# Side-chain swaps in a minibinder against an AAA domain-containing protein

The target is an AAA domain-containing protein from Bacilli, possibly just one domain of it.

Target sequence: MEPNLKVLLVSDDEVIHNQILNAISGSYSVQLIDTGDVVREVNRDVQDIVIFVQPESDIAVESIQYIKSISPSTLVIFIAKGYDFTQLRNITKAGATEFFVYPEEHSLFVSRFPAIFQNYEIQKIKKDEIFLSFTRGRGQILSIFSGNGGSGKSNLASALAQTIKLESTAEVILIDLNLQFGGIETLLSIQSNRSIADLTPVINELNESHIRNVSQKLDTSKLDVLISPCDAEAAEIITEEFVAKLLRTCRRSFDFVVVDLPSYINSQVVTALEESDQIFYVLTPDTPALKVLKQFEELAVRLGIELPSRTSIILNKTGKENEIQEKDLKNVLRFPIAASVRFDYKGLQPFLNKGEPVRKTAKEKRLIPFAKDVKKWALSLLK

Starting binder sequence: MSYYDPRENLIIKYGKSAIEAAKGSDEYRDDIEEALEQSRRSYRISRNPELEEIIEKLEEMLS

Predicted complex (target, then binder):
Amino acid sequence: MEPNLKVLLVSDDEVIHNQILNAISGSYSVQLIDTGDVVREVNRDVQDIVIFVQPESDIAVESIQYIKSISPSTLVIFIAKGYDFTQLRNITKAGATEFFVYPEEHSLFVSRFPAIFQNYEIQKIKKDEIFLSFTRGRGQILSIFSGNGGSGKSNLASALAQTIKLESTAEVILIDLNLQFGGIETLLSIQSNRSIADLTPVINELNESHIRNVSQKLDTSKLDVLISPCDAEAAEIITEEFVAKLLRTCRRSFDFVVVDLPSYINSQVVTALEESDQIFYVLTPDTPALKVLKQFEELAVRLGIELPSRTSIILNKTGKENEIQEKDLKNVLRFPIAASVRFDYKGLQPFLNKGEPVRKTAKEKRLIPFAKDVKKWALSLLK
Amino acid sequence: MSYYDPRENLIIKYGKSAIEAAKGSDEYRDDIEEALEQSRRSYRISRNPELEEIIEKLEEMLS
């Protein structure tokens, strides 16, 4: 049995609310109140749909905020007396669901209201269906970089992406921008003839479908992976504009875009760093790695890449055997340490040798130390 | 399976209005950022191509 919807018309404007009532009261049960009564009425009865006509006073934003605070499921239709960007912005931020300008959009309101009502009815019945809703509100490009080889960068990028996918409902893609040599395909045993290079013919009209068509989905975590062409000629053709368009399209299509970068700087890498919301520099706690980090910092200044607000250190291969410990680095490093990951050669070897993902399911009972530390890092990004 | 976003039409109006308001003015940069966030959130629910176009324009204005 479907519940009857409660429709509340809030108005001090007799011309406008009489137009609305004349159009819809024959088909819908609508209760009319003055704006001064809105708080009392919504406290008395839960409302499904509120049609809020712009009042003479400045109380609309506060009233809508109040309605949404006590009843987040209430659909608010705002009826404005004129088109004003500031008003549209403010009522949108207050939680309004629909916006119409009167009298110009009266016919539009009348034509749309049946669909608004029906869609609300359907959603109320289907309460157990889950919106894929992400608390962050936008996709994040996370670049993983290190200026020296042997840092464990690609293992970290792969494990992070797998872990974010398993520990959340987020859509995640892992992109291997080591265009000449690859690596992710070997770590994950991906046998595919489809790579980043296969997007070349469609780059100017690139969309989500194109990206998913050339990507591989892991059987374990269901992570989407876009592998490198592993080819020097392909690396030459893939321009900085290509990289920018690829990353921007992925940002629109995925919640997390994890980018594994090669250990050198070229126009492709610069572009990826510039497009990134967060840059994770993988550092091993040794003097040569610290020197390379300083060289990267100096190069970034010369290239105009802004690092300070969005760069964090991922300290990898940590352990008691290291002469340089995390505490020794906190006062030396320009960037905060976002995570520390233990040296775990013994735990990683079986996965590396078999080309198996380090994560299998969300509720694994036994994680190697490496995976446990990556999980802590991933969870910090999901808060 | 696609989901309906009840705010989709409002977010489209907001995005278009923010683009128009920002023509020739940096005054509205915060509004462009907000519209972009709202449009991306709505796009992830509905996958509406019109939102994709609005997102592209908003991203260009911020670059």

Every structure and outcome here is computed, and none is measured in an experiment.

## Mutant 1: S17→A

In which direction does S17→A push binding?

Prediction: Upward. In the binder's first helix, S17 rests against target F85. Alanine keeps that contact and adds target Y83, while binder L10 gains target F134. A small nonpolar side chain probably suits these aromatic neighbours better than a hydroxyl does, and alanine also favors helices. This mutant becomes the best design so far.

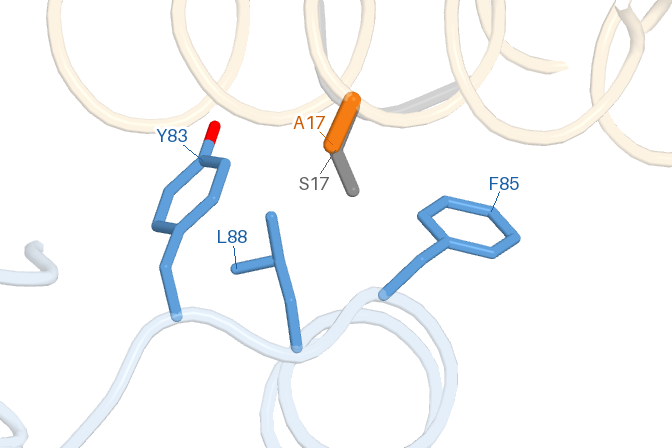
S17→A near target Y83, F85 and L88, with the old binder laid onto the new pose, the old side chain gray, the new one orange and target residues blue. Dashes in these pictures mark polar contacts in a single prediction; the discussion ignores those that don't recur across predictions.

## Mutant 2: R7→H/K13→L/Y28→G

If the best design so far acquires R7→H/K13→L/Y28→G, which way would binding move?

Prediction: Sharply downward, most likely. In the best design so far, binder R7 hydrogen-bonds to the backbone of target F134. Binder K13 bonds to the backbone of target F99 and forms a salt bridge with E105, and binder Y28 leans on target F85. The swaps shorten the first side chain, neutralize the second and remove the third. The mutant has no reliable placement, and the blame cannot be divided.

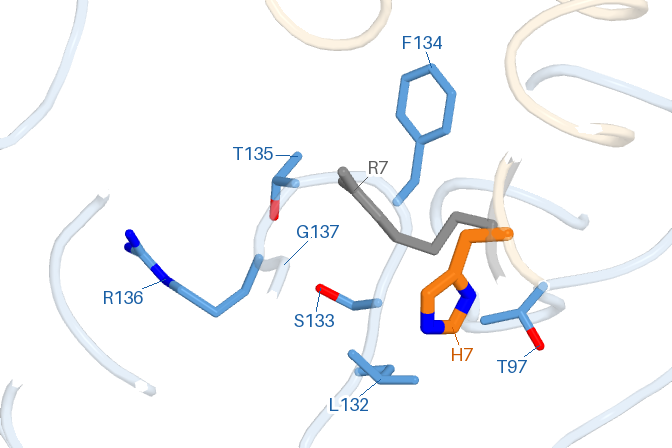
R7→H near target F134, R136 and G137, with the mutant laid onto the earlier pose.

## Mutant 3: Y14→F

Does Y14→F leave binding intact?

Prediction: No, it impairs binding. From the first helix, binder Y14 touches target F85, L88, R89, T92 and F134. Without the hydroxyl, the ring loses L88 and F134. The binder also shifts, and its R7 leaves the backbone of target F134 for that of T92 and A96. The lost contacts may matter in this setting, and the swap is dropped.

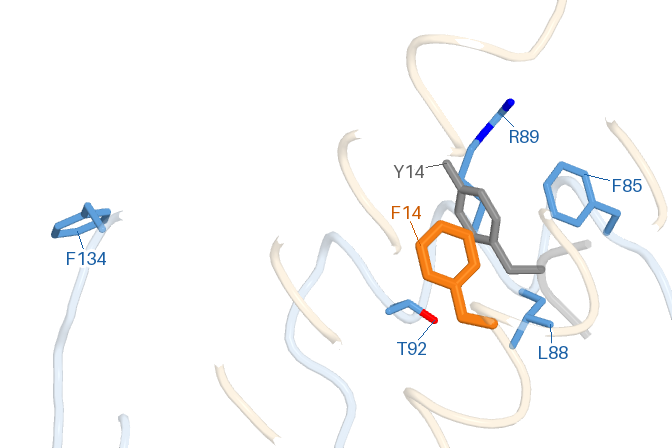
Y14→F among target F85, L88, R89, T92 and F134.

## Mutant 4: M1→G

Which way does M1→G push binding?

Prediction: Downward. Neither methionine nor glycine makes a lasting target contact from the binder's N-terminus. The pose nevertheless moves, with binder R7 again turning to target T92 and A96 and binder P6 losing target L132. Local contacts do not explain the decline, and methionine stays.

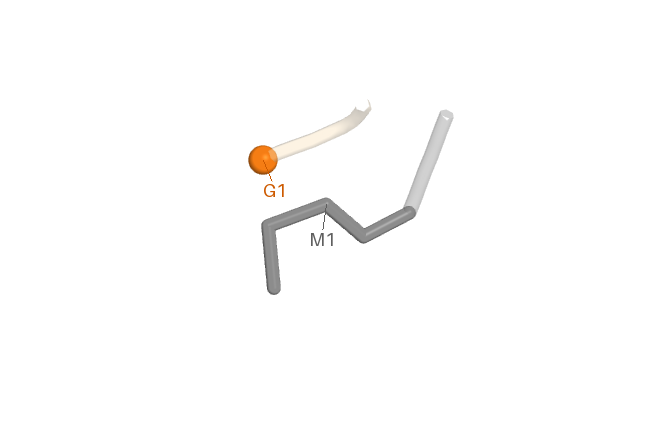
M1→G, with the old binder laid onto the new pose and no target residue near enough to draw.

## Mutant 5: R7→E/N9→M/I11→V

Suppose the best design so far takes on R7→E/N9→M/I11→V. Where would binding go?

Prediction: Far downward, most likely. All three positions lie in the binder's first helix, where R7 and I11 touch target F134 and N9 meets target R112. Glutamate cannot donate arginine's hydrogen bond to the target backbone, methionine replaces a polar amide, and valine has less reach than isoleucine. Any of these could contribute, and the model cannot place the mutant with confidence.

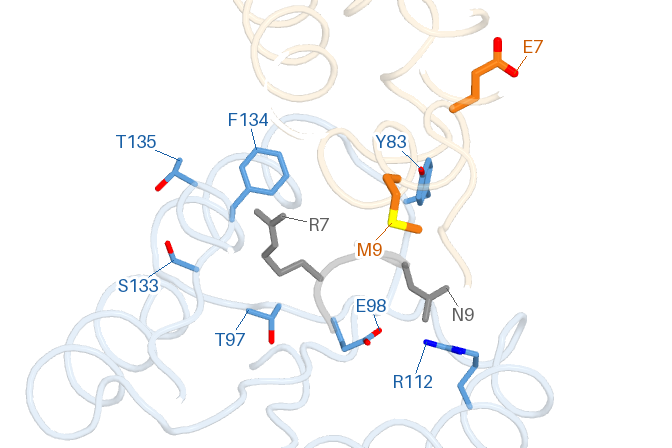
R7→E/N9→M near target R112, F134 and T135, with the mutant laid onto the earlier pose.

## Mutant 6: K13→E/Y28→H/E34→S

Does binding stay intact with K13→E/Y28→H/E34→S?

Prediction: No, it suffers badly. Binder K13 pairs with target E105, so glutamate here would probably turn attraction into repulsion. The other swaps alter binder Y28, a loop residue against target F85, and shorten binder E34, which touches target F134 from the second helix. No dependable pose emerges. The charge reversal is a plausible cause, but it is not tested alone.

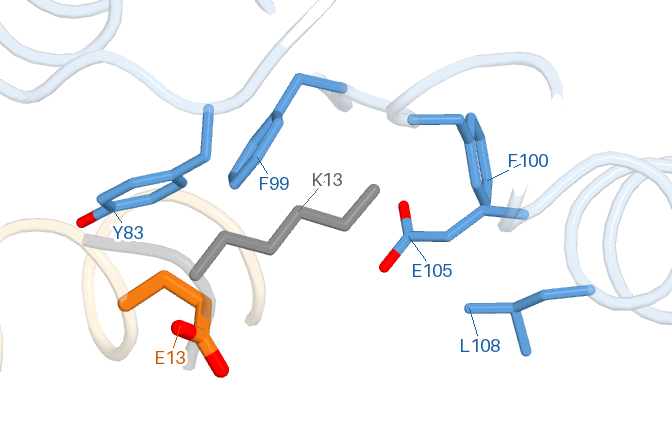
K13→E near target Y83, F99 and E105.

## Mutant 7: A21→M

In which direction does A21→M push binding?

Prediction: Downward. Binder A21, in the first helix, touches target F85, and the longer methionine finds no additional partner. The binder shifts, and its R7 and L10 lose their contacts with target F134. The extra bulk may fit poorly beside F85, so alanine stays.

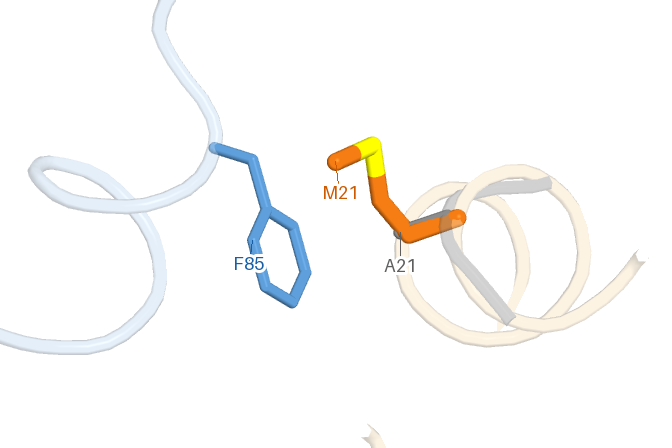
A21→M beside target F85, with the old binder laid onto the new pose.

## Mutant 8: R41→Y

If the best design so far acquires R41→Y, which way would binding move?

Prediction: Downward, most likely. From the binder's second helix, R41 forms a salt bridge with target D255 and a hydrogen bond to the backbone of T135. Tyrosine loses both and only grazes target G137 as the pose shifts. This spot appears to favor a long, positively charged side chain, and arginine is retained.

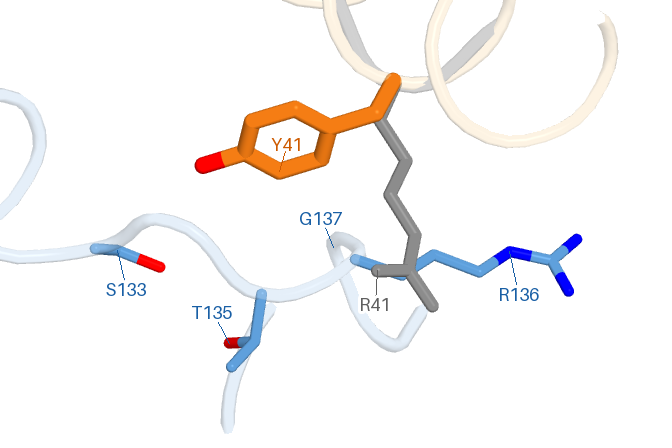
R41→Y near target S133, T135 and G137, with the old binder laid onto the new pose.

## Mutant 9: D31→Y

Does D31→Y leave binding intact?

Prediction: No, it impairs binding severely. Binder D31, in the second helix, lies against target F85 and forms a salt bridge with R89. Tyrosine removes the negative charge and adds a large ring, and this swap alone leaves the binder without a trustworthy placement. The lost charge pair, crowding or both could be responsible.

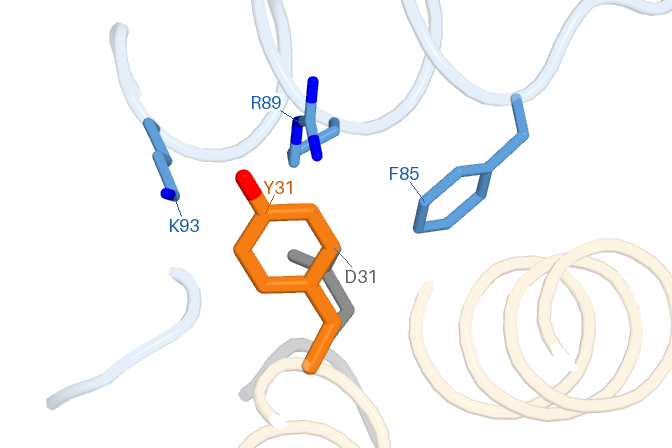
D31→Y near target F85, R89 and K93, with the mutant laid onto the earlier pose.

## Mutant 10: Y14→F/E37→R/Q38→L

Which way does Y14→F/E37→R/Q38→L push binding?

Prediction: Upward. Binder F14 again keeps target F85, R89 and T92 while losing L88 and F134. In the binder's second helix, E37 only brushes target T169, whereas R37 lies against the acidic target E171, a plausible match of charges. Binder Q38 touches target F134 and T135, while L38 just reaches T92. The pose shifts, with binder R7 bonding to the backbone of target T92 and A96.

That shift also appears in mutants that fare worse, so it cannot by itself explain the gain. Since Y14→F alone is harmful, one or both of the other swaps seem necessary. All three are carried forward in the new best design so far.

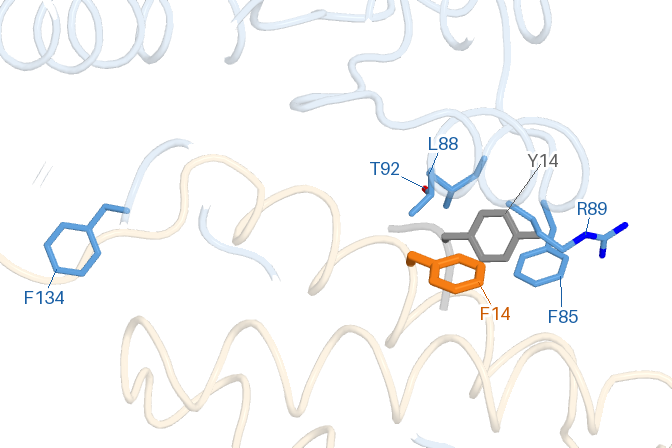
Y14→F among target F85, L88, R89, T92 and F134.

## Mutant 11: M1→G

Suppose the best design so far now takes on M1→G. Where would binding go?

Prediction: Upward, most likely. Binder M1 has no lasting target contact, while G1 lightly touches target K126 and binder P6 gains target F131. These modest changes explain little. The same swap hurts in mutant 4, so its effect seems to depend on the surrounding design. This time glycine joins the best design so far.

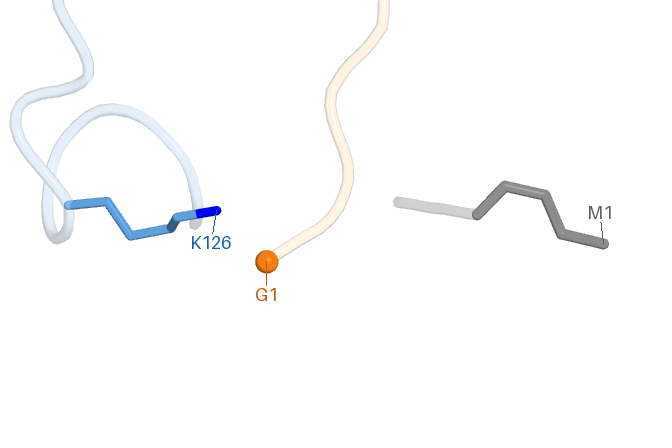
M1→G near target K126, with the old binder laid onto the new pose.

## Mutant 12: N48→D

Does binding stay intact with N48→D?

Prediction: No, it weakens. Position 48 sits in a binder loop, where neither asparagine nor the negatively charged aspartate holds a target contact. Binder R41 even gains a contact with target D255. The contacts do not account for the loss, and asparagine stays.

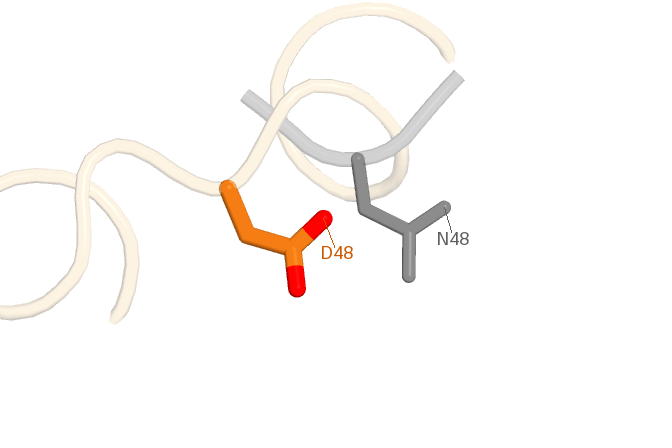
N48→D, with no target residue near enough to draw.

## Mutant 13: G1→D/Y4→W/D5→V

In which direction does G1→D/Y4→W/D5→V push binding?

Prediction: Nowhere; it stays about level. In the binder's N-terminal loop, D1 gives up glycine's faint contact with target K126. Binder W4 keeps tyrosine's partners, target N119 and F131, and its larger ring adds Y120 and Q123. Binder V5 touches target F134, just as aspartate does. The broader contact brings no net gain, and the swaps are not kept.

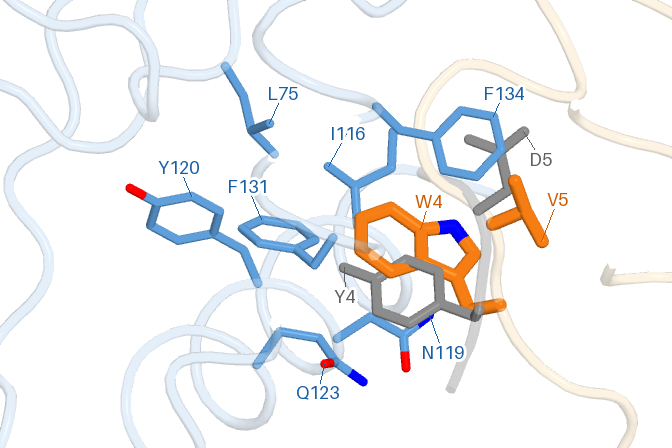
Y4→W/D5→V near target N119, Y120, Q123, F131 and F134.

## Mutant 14: D5→N/K13→Q/E33→K

If the best design so far acquires D5→N/K13→Q/E33→K, which way would binding move?

Prediction: Steeply downward, most likely. Binder D5 touches target F134, and binder E33, in the second helix, has no regular partner on the target. Binder K13 holds the backbone of target F99 and the charge of E105. Glutamine can donate hydrogen bonds but cannot form that salt bridge. The mutant's pose is uncertain, as with every other mutant that replaces K13, although each of them carries additional swaps.

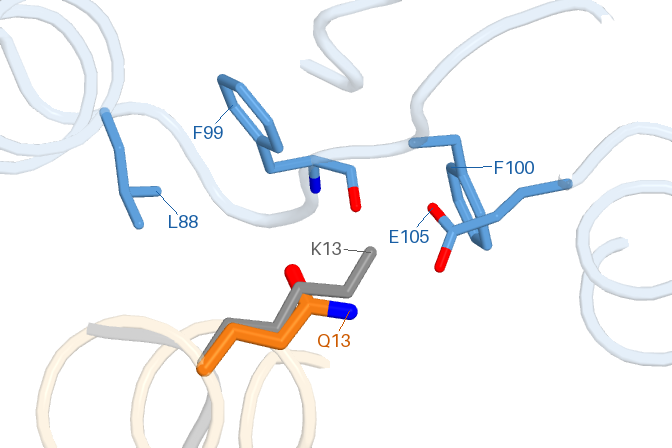
K13→Q near target F99, F100 and E105, with the mutant laid onto the earlier pose.

## Mutant 15: P6→A/L10→F/Y28→F

Does P6→A/L10→F/Y28→F leave binding intact?

Prediction: No, it falls a long way. Binder P6 touches target F131, binder L10 nestles among target T92, A96, T97 and F99, and binder Y28 meets target F85. Alanine may loosen the N-terminal loop, phenylalanine may overfill leucine's space, and position 28 loses its hydroxyl. With no credible pose for the mutant, these possibilities cannot be separated.

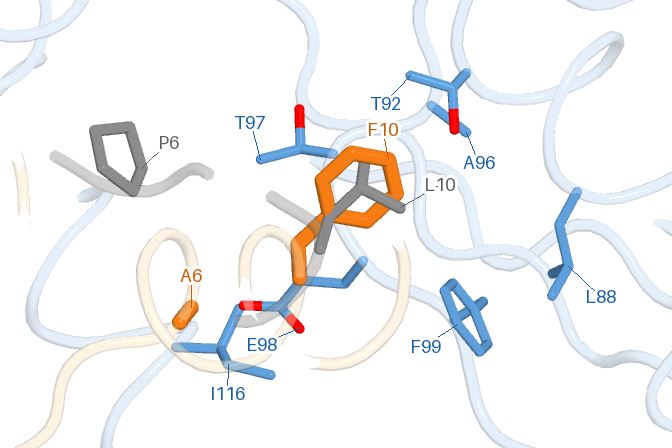
P6→A/L10→F near target T92, A96, T97 and F99.

## Mutant 16: E8→A

Which way does E8→A push binding?

Prediction: Neither way; it stays essentially put. Position 8, in the binder's first helix, has no steady hold on the target with either side chain. Elsewhere, binder L10 gains target E98, binder K13 gains target L88, and binder R41 bonds to the backbone of target R138. These additions bring no clear benefit, and the swap is not kept.

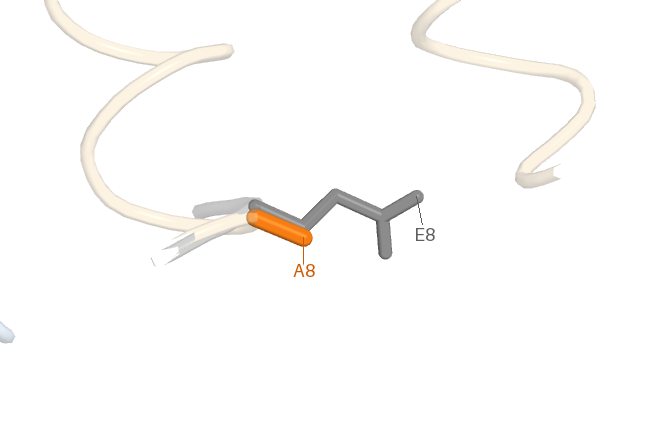
E8→A, with no target residue near enough to draw.

## The final design

The best design overall is mutant 11, which carries M1→G/Y14→F/S17→A/E37→R/Q38→L. It is predicted to bind far better than the starting binder, and its interface is modelled with confidence.

Final binder sequence: GSYYDPRENLIIKFGKAAIEAAKGSDEYRDDIEEALRLSRRSYRISRNPELEEIIEKLEEMLS

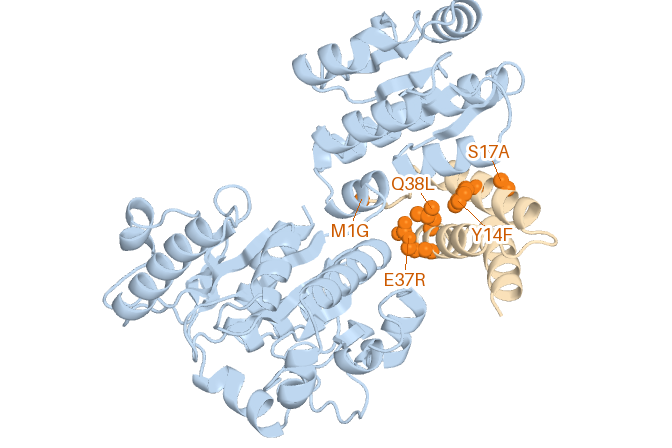
The whole final complex, with the target pale blue, the binder pale orange and the side chains that differ from the start shown as orange spheres.

## What this target wants from a binder

The predictions favor close, largely nonpolar contact around target F85. Binder F14, A17, A18, A21 and Y28 gather there, with alanine preferred over serine at 17 and over methionine at 21. Phenylalanine at 14 is favored only in company with R37 and L38. Nearby, binder L10 fills the space by target T92 and F99, while binder Y4, P6 and I45 cover target F131 and F134.

Around these patches, the predictions favor matched charges: binder D31 with target R89, binder K13 with target E105, and binder R41 and R44 with target D255. Single swaps support a small acid at 31 and arginine at 41, while the case for K13, R7, L10 and Y28 rests on combined swaps. Long hydrogen-bond donors also reach the target backbone, binder R7 at T92 and A96 and binder R37 at G137 and R252, the latter despite R252's like charge.

The predictions disfavor tyrosine at binder positions 31 and 41, methionine at 21, aspartate at 48 and every tested combination that replaces K13. Extra contacts alone need not improve predicted binding, and a swap such as M1→G can help in one design and hurt in another.